The target is a VOC domain-containing protein from Actinomycetes, and the binder is a nanobody.

Target sequence: MNRLGAVVVEARDPRALARFYANLLDLPITSAEDDWVDVGHTGATRLSFQLAPEHQPPAWPDPASPMQFHLDIDVDDIDAAEATALELGATRLPWPPEWDDPAPESGERTDGFRVYADPAGHPFCLCRA

Starting nanobody sequence: QVQLQESGGGLVQAGGSLRLSCAASAADFSSYSFGWYRQAPGKERAAAAAAFSSGRTKAADSVKGRFTISRDNAKNTVYLQMNSLKPEDTAVYYCAANHASKRLLLYWGQGTQVTVSS

Predicted complex (target, then binder):
């Protein structure tokens, strides 16, 4: 039987990036070394962070420097999640506000999302659940 | 798939105006949102204005009051009216299109150069 073990993210400072996602996702750091840090448990959601001293983040949305992979994080309250992400060191990326269109009268916007760079520069999304 | 072609760029003196056009080849133009981005040399590409599929529009603070985006669904065309141009508006301007079902996927035009001389 084959299972997805973890998604592994490269970083110049794996400990710092792991702390960012551990706090954002409310997941434990389950192993930590200078060159490798695990967030989350085996058999559940797991992110691992691998030392890459030469890491260069993508310059999304520039198509000459694509993100290749990114995380979509489902959130119950996108404004609260954004506030947390920015406090933890994320940066909001410039994007047409299509998903953040305030037009939905009265109703909740269930298909909205916002795009950010994590502290290492990887693009990721917060998505309304 | 969407193909986008910008036109209307050029050289203009500070205080002047330009109107950019973006012709879109999309089967369902009215369901797309469009944006104008700009990229100055050595800088990251930045959003300037958006025209949502809902018909609503938005402009970045740096161009608010000076730039107006509009769309003509009958002509499959998006416009950017740029007034009171400043030298710092000098950039390549790109039209971009997005459909919400594709989340952050952007379709890009080739860009048009705008140069504002003092």
């Amino acid at each position: 039987m084959n299972r997805l073990g973890a998604v592994v993210v490269e970083a110049r400072d794996p400990r710092a990036l792991a702390r960012f996602y551990a706090n954002l996702l409310d997941l434990p750091i389950t192993s930590a070394e200078d060159d490798w840090v695990d967030v989350g448990h085996t058999g559940a959601t797991r992110l691992s962070f691998q030392l890459a001293p030469e890491h260069q983040p993508p310059a999304w949305p520039d198509p000459a420097s694509p993100m290749q992979f990114h995380l979509d994080i489902d959130v119950d309250d996108i404004d609260a999640a954004e506030a947390t992400a920015l406090e933890l060191g994320a940066t909001r990326l410039p994007w047409p506000p299509e998903w953040d269109d305030p037009a939905p009268e009265s109703g909740e916007r269930t298909d909205g999302f916002r795009v950010y760079a994590d502290p290492a520069g990887h693009p990721f999304c917060l998505c309304r659940a | 798939q969407v193909q986008l072609q910008e036109s209307g760029g050029g050289l203009v003196q500070a205080g002047g105006s330009l109107r950019l056009s973006c012709a879109a080849s999309a089967a369902d133009f009215s369901s797309y949102s469009f944006g104008w981005y700009r990229q100055a040399p050595g800088k990251e590409r930045a959003a300037a204005a958006a025209a949502f599929s809902s018909g609503r529009t938005k402009a970045a603070d740096s161009v608010k009051g000076r730039f107006t985006i509009s769309r003509d669904n009958a002509k499959n065309t998006v416009y950017l009216q740029m007034n009171s141009l400043k030298p710092e508006d000098t950039a390549v301007y790109y039209c971009a299109a997005n459909h919400a079902s594709k989340r952050l996927l952007l379709y890009w035009g080739q860009g048009t150069q705008v140069t504002v001389s003092s």

Every structure and every outcome below is computed: the labels of better or worse binding rest on interface scores taken from predicted structures, not on measurements, so whether any of these designs really binds is unknown.

Step 1 was F52D, in CDR2 of the starting design. It scored far above the start and became the best design so far. F52 had rested against the target's P97, E98 and D101, two of which are acidic. In the new model D52 sat against the target's W99 and hydrogen-bonded to T110. The binder also settled into a somewhat different pose, losing the salt bridge between its R56 and the target's D101 while its S33 gained contact with W95. A likely reason for the gain is that a small polar side chain can pair with T110, which phenylalanine cannot do, but the shift in pose means the local contact may not be the whole story.

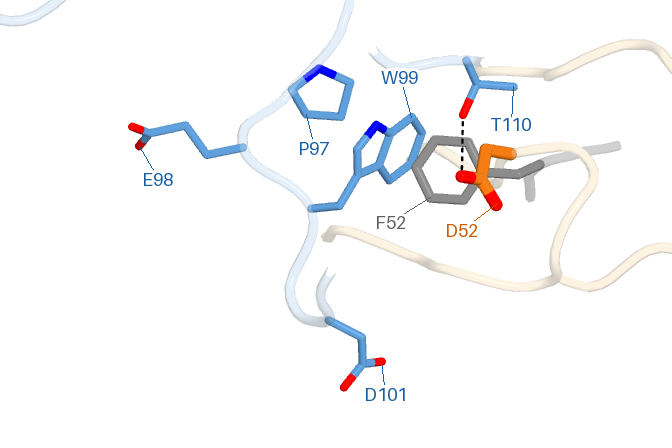
F52D, with the old side chain in gray, the new one in orange and the target's P97, E98, W99, D101 and T110 in blue. These views use one predicted model apiece and draw its polar contacts as dashes; the description keeps to bonds found in a majority of the models.

Step 2 kept D52 and tried A50L, also in CDR2. This one was predicted to bind worse, so A50 stayed. The alanine lay against the target's W95, P97 and W99, and the leucine touched the same three residues. What went missing was elsewhere: a backbone-to-backbone hydrogen bond between the binder's T57 and the target's D100, and the contact of the binder's L106 with W60. One inference is that the extra bulk crowded a spot where alanine already fitted, at the expense of neighboring contacts.

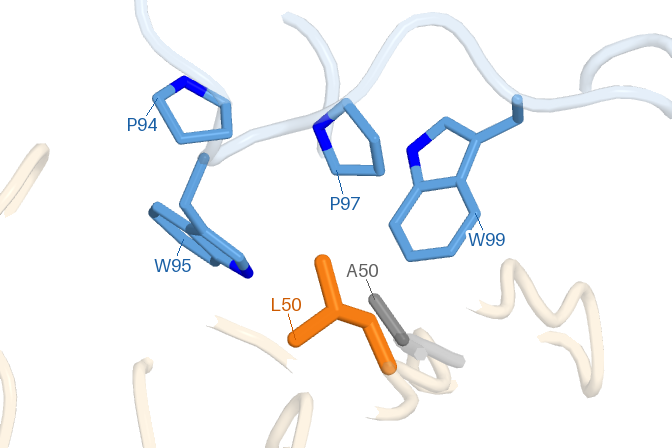
A50L beside the target's P94, W95, P97 and W99.

Step 3 was S54G, a little further along CDR2. It ranked about level with the best design so far, and since it brought no gain, S54 was kept. The serine had touched the target's P104, and the glycine, having no side chain, held no steady contact with the target at all. The likely reading is that this small contact contributed little to the predicted binding in that pose.

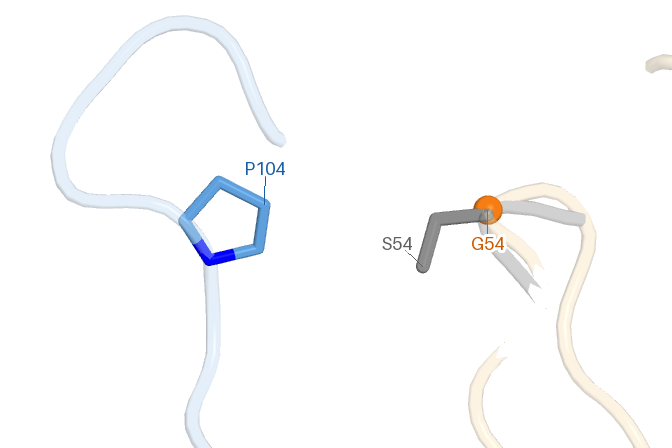
S54G and the target's P104.

Step 4 was R56L, again in CDR2, and the predicted effect was strongly negative. The design with R56 was retained. That arginine had lain across the target's W99, D101, P102 and A103 and hydrogen-bonded to T110. The leucine kept none of this. The binder's S33 also lost W95, its N98 lost a hydrogen bond to W95, and T57 lost its backbone bond to D100. Leucine is greasy and uncharged, so it could replace neither the hydrogen bond nor the attraction of a positive charge to nearby D101, which probably explains much of the drop.

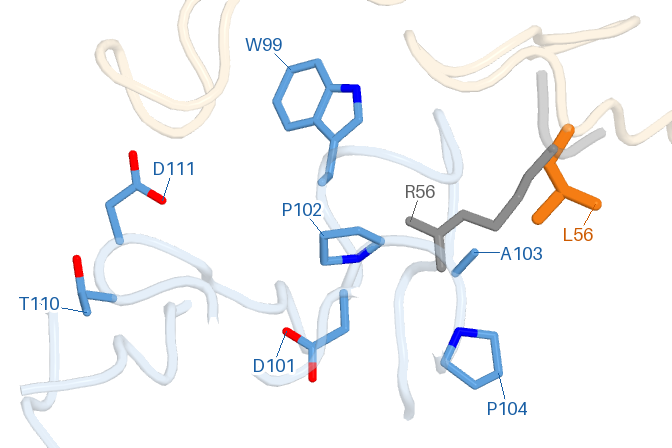
R56L with the target's W99, D101, P102, A103, P104, T110 and D111.

Step 5 put a small polar residue at the same place, R56S. It too was far inferior by the score, and R56 remained. The serine, like the leucine, had no steady contact with the target. This time the whole pose moved as well, and the binder's D52 lost W99 while S33 lost W95 and S54 lost P104. Read together with R56L, this suggests that neither polarity alone nor greasy bulk alone could stand in for a side chain that is both long and positively charged.

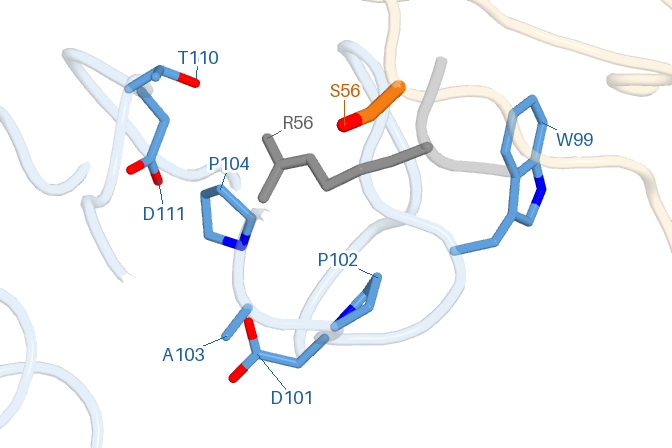
R56S with the target's W99, D101, P102, A103, P104, T110 and D111.

Step 6 returned to position 50 with A50V, and the design ranked worse than the one it was built on, so alanine stayed. Valine touched W95, P97 and W99 on the target, just as alanine had. Again the visible losses were at a distance: the backbone bond from the binder's T57 to D100, and the hydrogen bond from its N98 to W95. Valine is smaller than leucine but still larger than alanine, so crowding remains a reasonable guess.

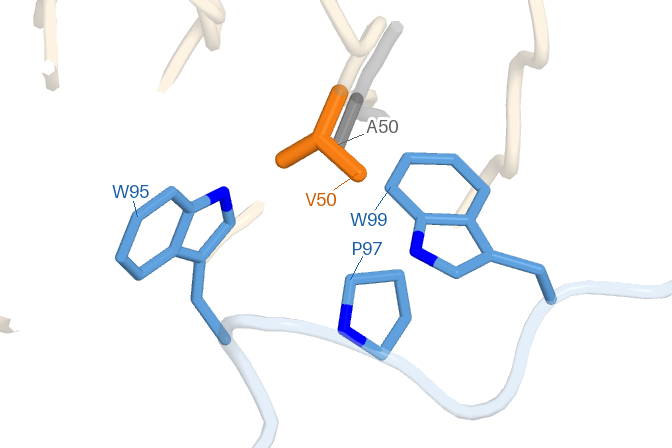
A50V beside the target's W95, P97 and W99.

Step 7 was L106V, in CDR3. Its predicted effect was negative, and L106 was kept. The leucine had nestled among the target's W60, P61 and W95; the shorter valine only grazed W60 and P61 and no longer reached W95. The binder's L104 did pick up F113 and a hydrogen bond from its backbone to W60, but T57 lost its backbone bond to D100. The simplest inference is that valine was too short to fill this greasy spot, and that the gains at L104 did not make up for it.

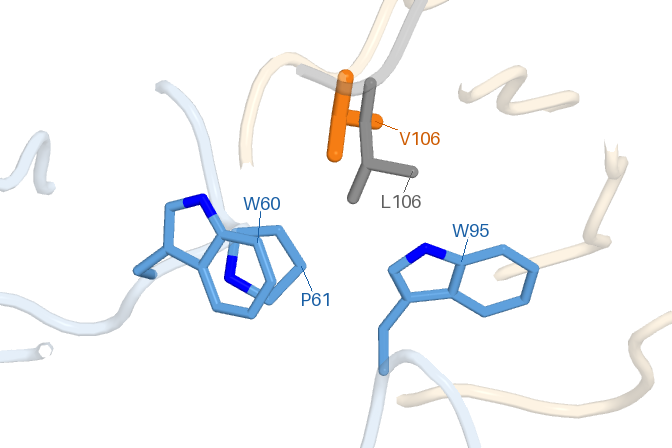
L106V and the target's W60, P61 and W95.

Step 8 went back to position 52 with D52E, which adds a little length and keeps the negative charge. It ranked better than the best design so far and took its place, so E52 was carried forward. The aspartate had touched W99 and hydrogen-bonded to T110. The glutamate kept both, added a hydrogen bond to T110's backbone and came up against the target's R109. Nearby, the binder's S53 gained a hydrogen bond to the backbone of E108, and S54 gained a backbone-to-backbone one with the same residue. There were costs: E52 sat close to the target's D111, which is also negative, and R56 lost its hydrogen bond to T110. The longer acid's nearness to positively charged R109 probably helped outweigh them.

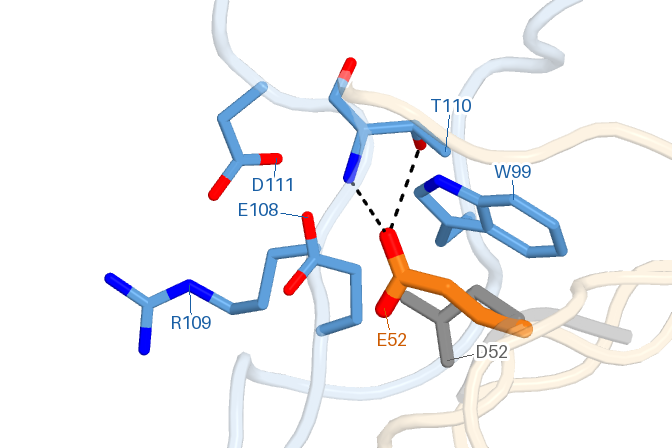
D52E with the target's W99, E108, R109, T110 and D111.

Step 9 was E52G, which removed that side chain altogether. The design scored far below its parent, and E52 was retained. Every steady contact at position 52 vanished, including those with W99, R109 and T110. The pose shifted too, and the binder lost two framework links to the target's D62: a hydrogen bond from Q39 and a salt bridge from R45. Glycine has nothing with which to pair with T110 or R109, which fits the drop, although the change of pose makes it hard to say how much came from position 52 itself.

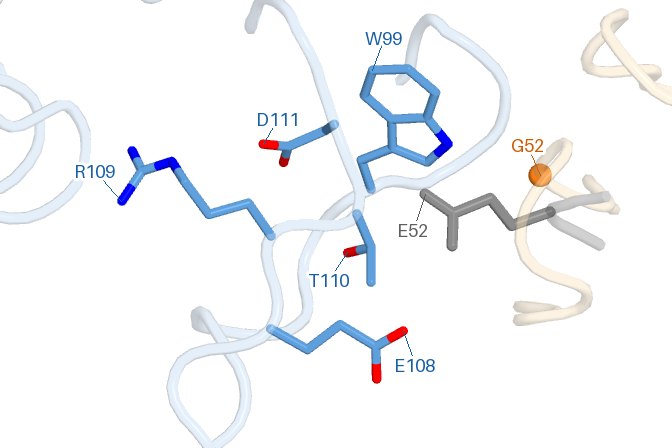
E52G with the target's W99, E108, R109, T110 and D111.

Step 10 moved to CDR3 with R103P. It was predicted to bind far worse, and R103 stayed in place. The arginine had formed a salt bridge with the target's D72 and lain against F113 and C127; the proline kept only F113. The pose changed here as well. The binder's S33 and S53 found hydrogen bonds to E98, but S33 lost W95, A50 lost W99 and Q39 lost D62. Losing the positive charge opposite D72 is the most obvious local cause.

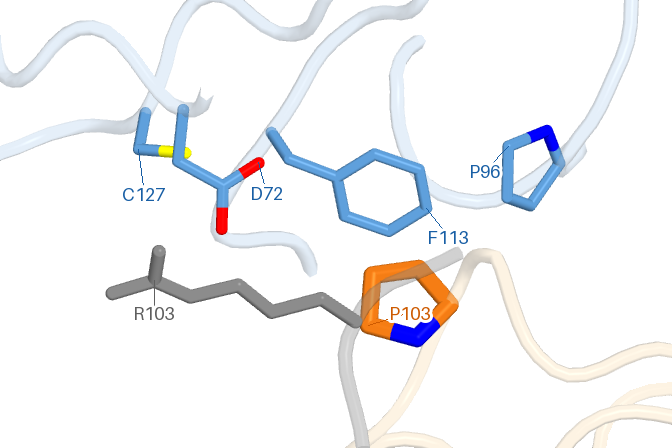
R103P with the target's D72, P96, F113 and C127.

Step 11 tested A50V again, now with E52 present. It ranked far worse, and alanine was kept once more. In this version A50 touched only W99, and valine added P97. Yet the binder's R45 lost its salt bridge with D62, and E52 lost both R109 and its hydrogen bond to T110's backbone. As before, more contact at position 50 came with weaker contact elsewhere, which is consistent with a tight fit there.

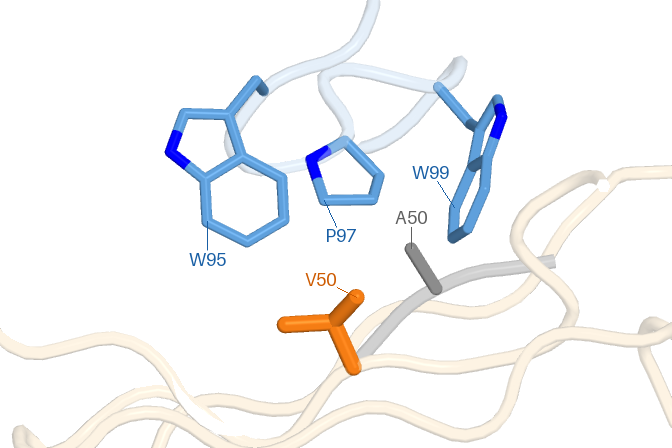
A50V, on the version carrying E52, beside the target's W95, P97 and W99.

Step 12 tried a large aromatic residue there, A50Y. This was inferior by the score, and A50 was retained. On paper the tyrosine looked busy: it touched the target's P94, W95, P97 and W99 and hydrogen-bonded to the backbone of P94. The only listed loss was the contact of the binder's K58 with P97, so the contacts do not really explain the result. Strain from fitting so large a side chain is possible, but it isn't visible in them.

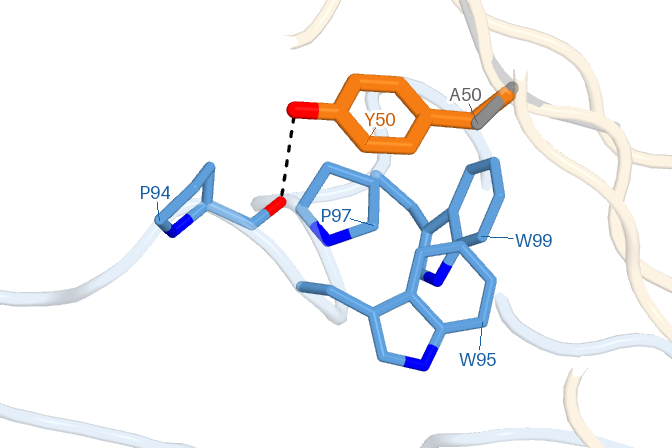
A50Y with the target's P94, W95, P97 and W99.

Step 13 was S31T, in CDR1. The score hardly moved, and S31 was kept. Both the serine and the threonine were only marginally in touch with the target's E108. Since the two side chains are similar and both sit at the edge of the interface, little change is what one would expect.

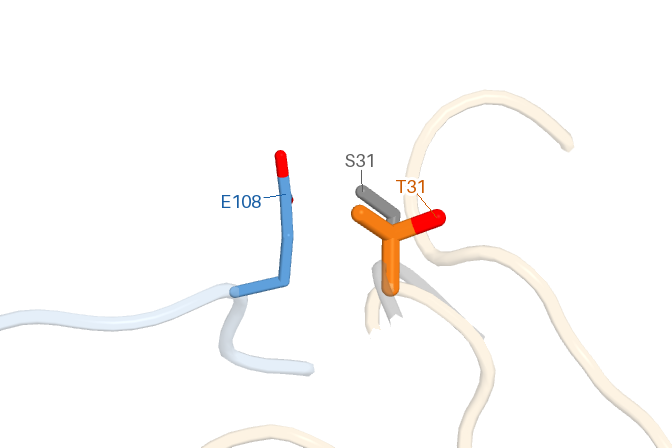
S31T and the target's E108.

Step 14 put a long, flexible side chain at position 50, A50M. The design ranked worse, so alanine held its place. Methionine reached W95 and P97 as well as W99, and the binder's R56 gained a hydrogen bond to the backbone of D101. Against that, S54 lost its backbone bond with E108. Flexibility did not rescue the larger side chain, and crowding again seems the likeliest reason.

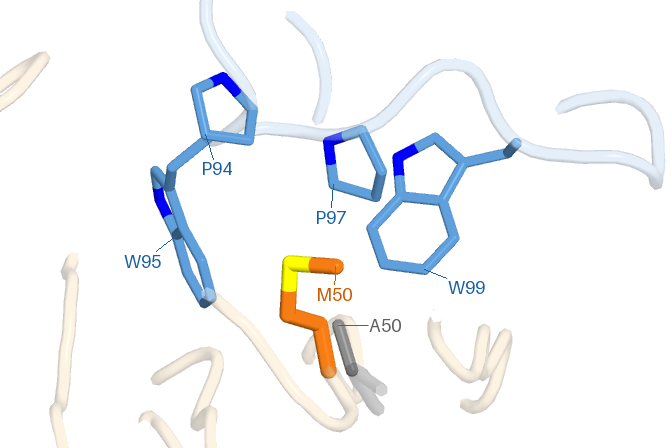
A50M with the target's P94, W95, P97 and W99.

Step 15 was S33E, in CDR1, and it scored far below the best design so far, which therefore stood unchanged. The serine had sat against the target's W95; the glutamate made only slight contact with W95, P96 and T110. The binder's R45 lost its salt bridge with D62, and E52 lost R109 and the backbone of T110, though it gained some contact with T110 itself. A plausible cause is that a larger, charged side chain suits the space beside a tryptophan poorly.

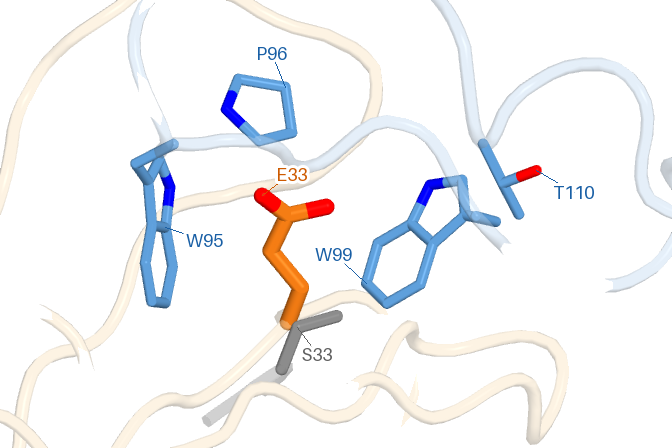
S33E with the target's W95, P96, W99 and T110.

The best design overall was therefore the one from step 8. It differs from the start only at position 52, where F became E, and it ranks far better than the start.

Final nanobody sequence: QVQLQESGGGLVQAGGSLRLSCAASAADFSSYSFGWYRQAPGKERAAAAAAESSGRTKAADSVKGRFTISRDNAKNTVYLQMNSLKPEDTAVYYCAANHASKRLLLYWGQGTQVTVSS

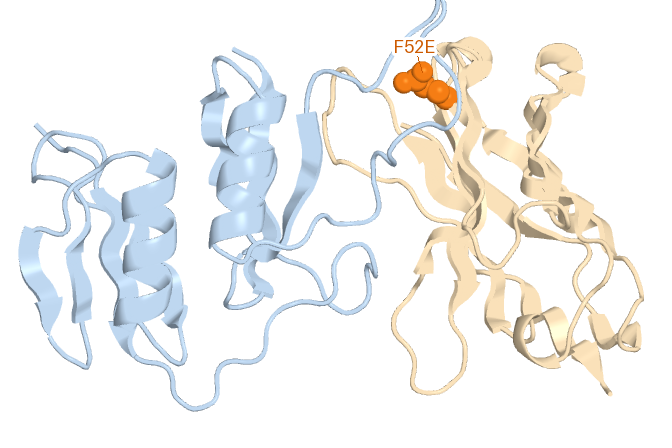
The whole final complex, with the target in pale blue, the binder in pale orange and the side chains that differ from the start as orange spheres.

For this target, the predictions favor an acidic side chain at position 52, with glutamate ahead of aspartate: it can pair with T110 and lie near R109, where phenylalanine and glycine both fared much worse. Position 56 wants arginine, beside W99 and the acidic D101 and D111; leucine and serine both failed badly by the score. Position 50 wants to stay small, since valine, leucine, methionine and tyrosine all ranked lower even though they kept or added contacts, so a longer contact list there is no promise of a better score. Position 33 also seems to prefer a small, uncharged residue beside W95, though only glutamate was tried. In CDR3, R103 appears valuable opposite D72, and L106 fills a greasy patch of W60, P61 and W95 better than valine does, each judged from a single substitution. Positions 31 and 54 look tolerant, with the caveat that S54G was tried before E52 arrived and S54 gained its backbone bond to E108. Other contacts in the final model were never tested by substitution: L104 among W60, M67, H70, V115 and C125, R45 with D62, and K58 with D100. They look worth keeping, but that is an inference from the model alone. What to avoid, on this evidence, is bulk at position 50, loss of the positive charge at 56 or 103, and a greasy or missing side chain at 52.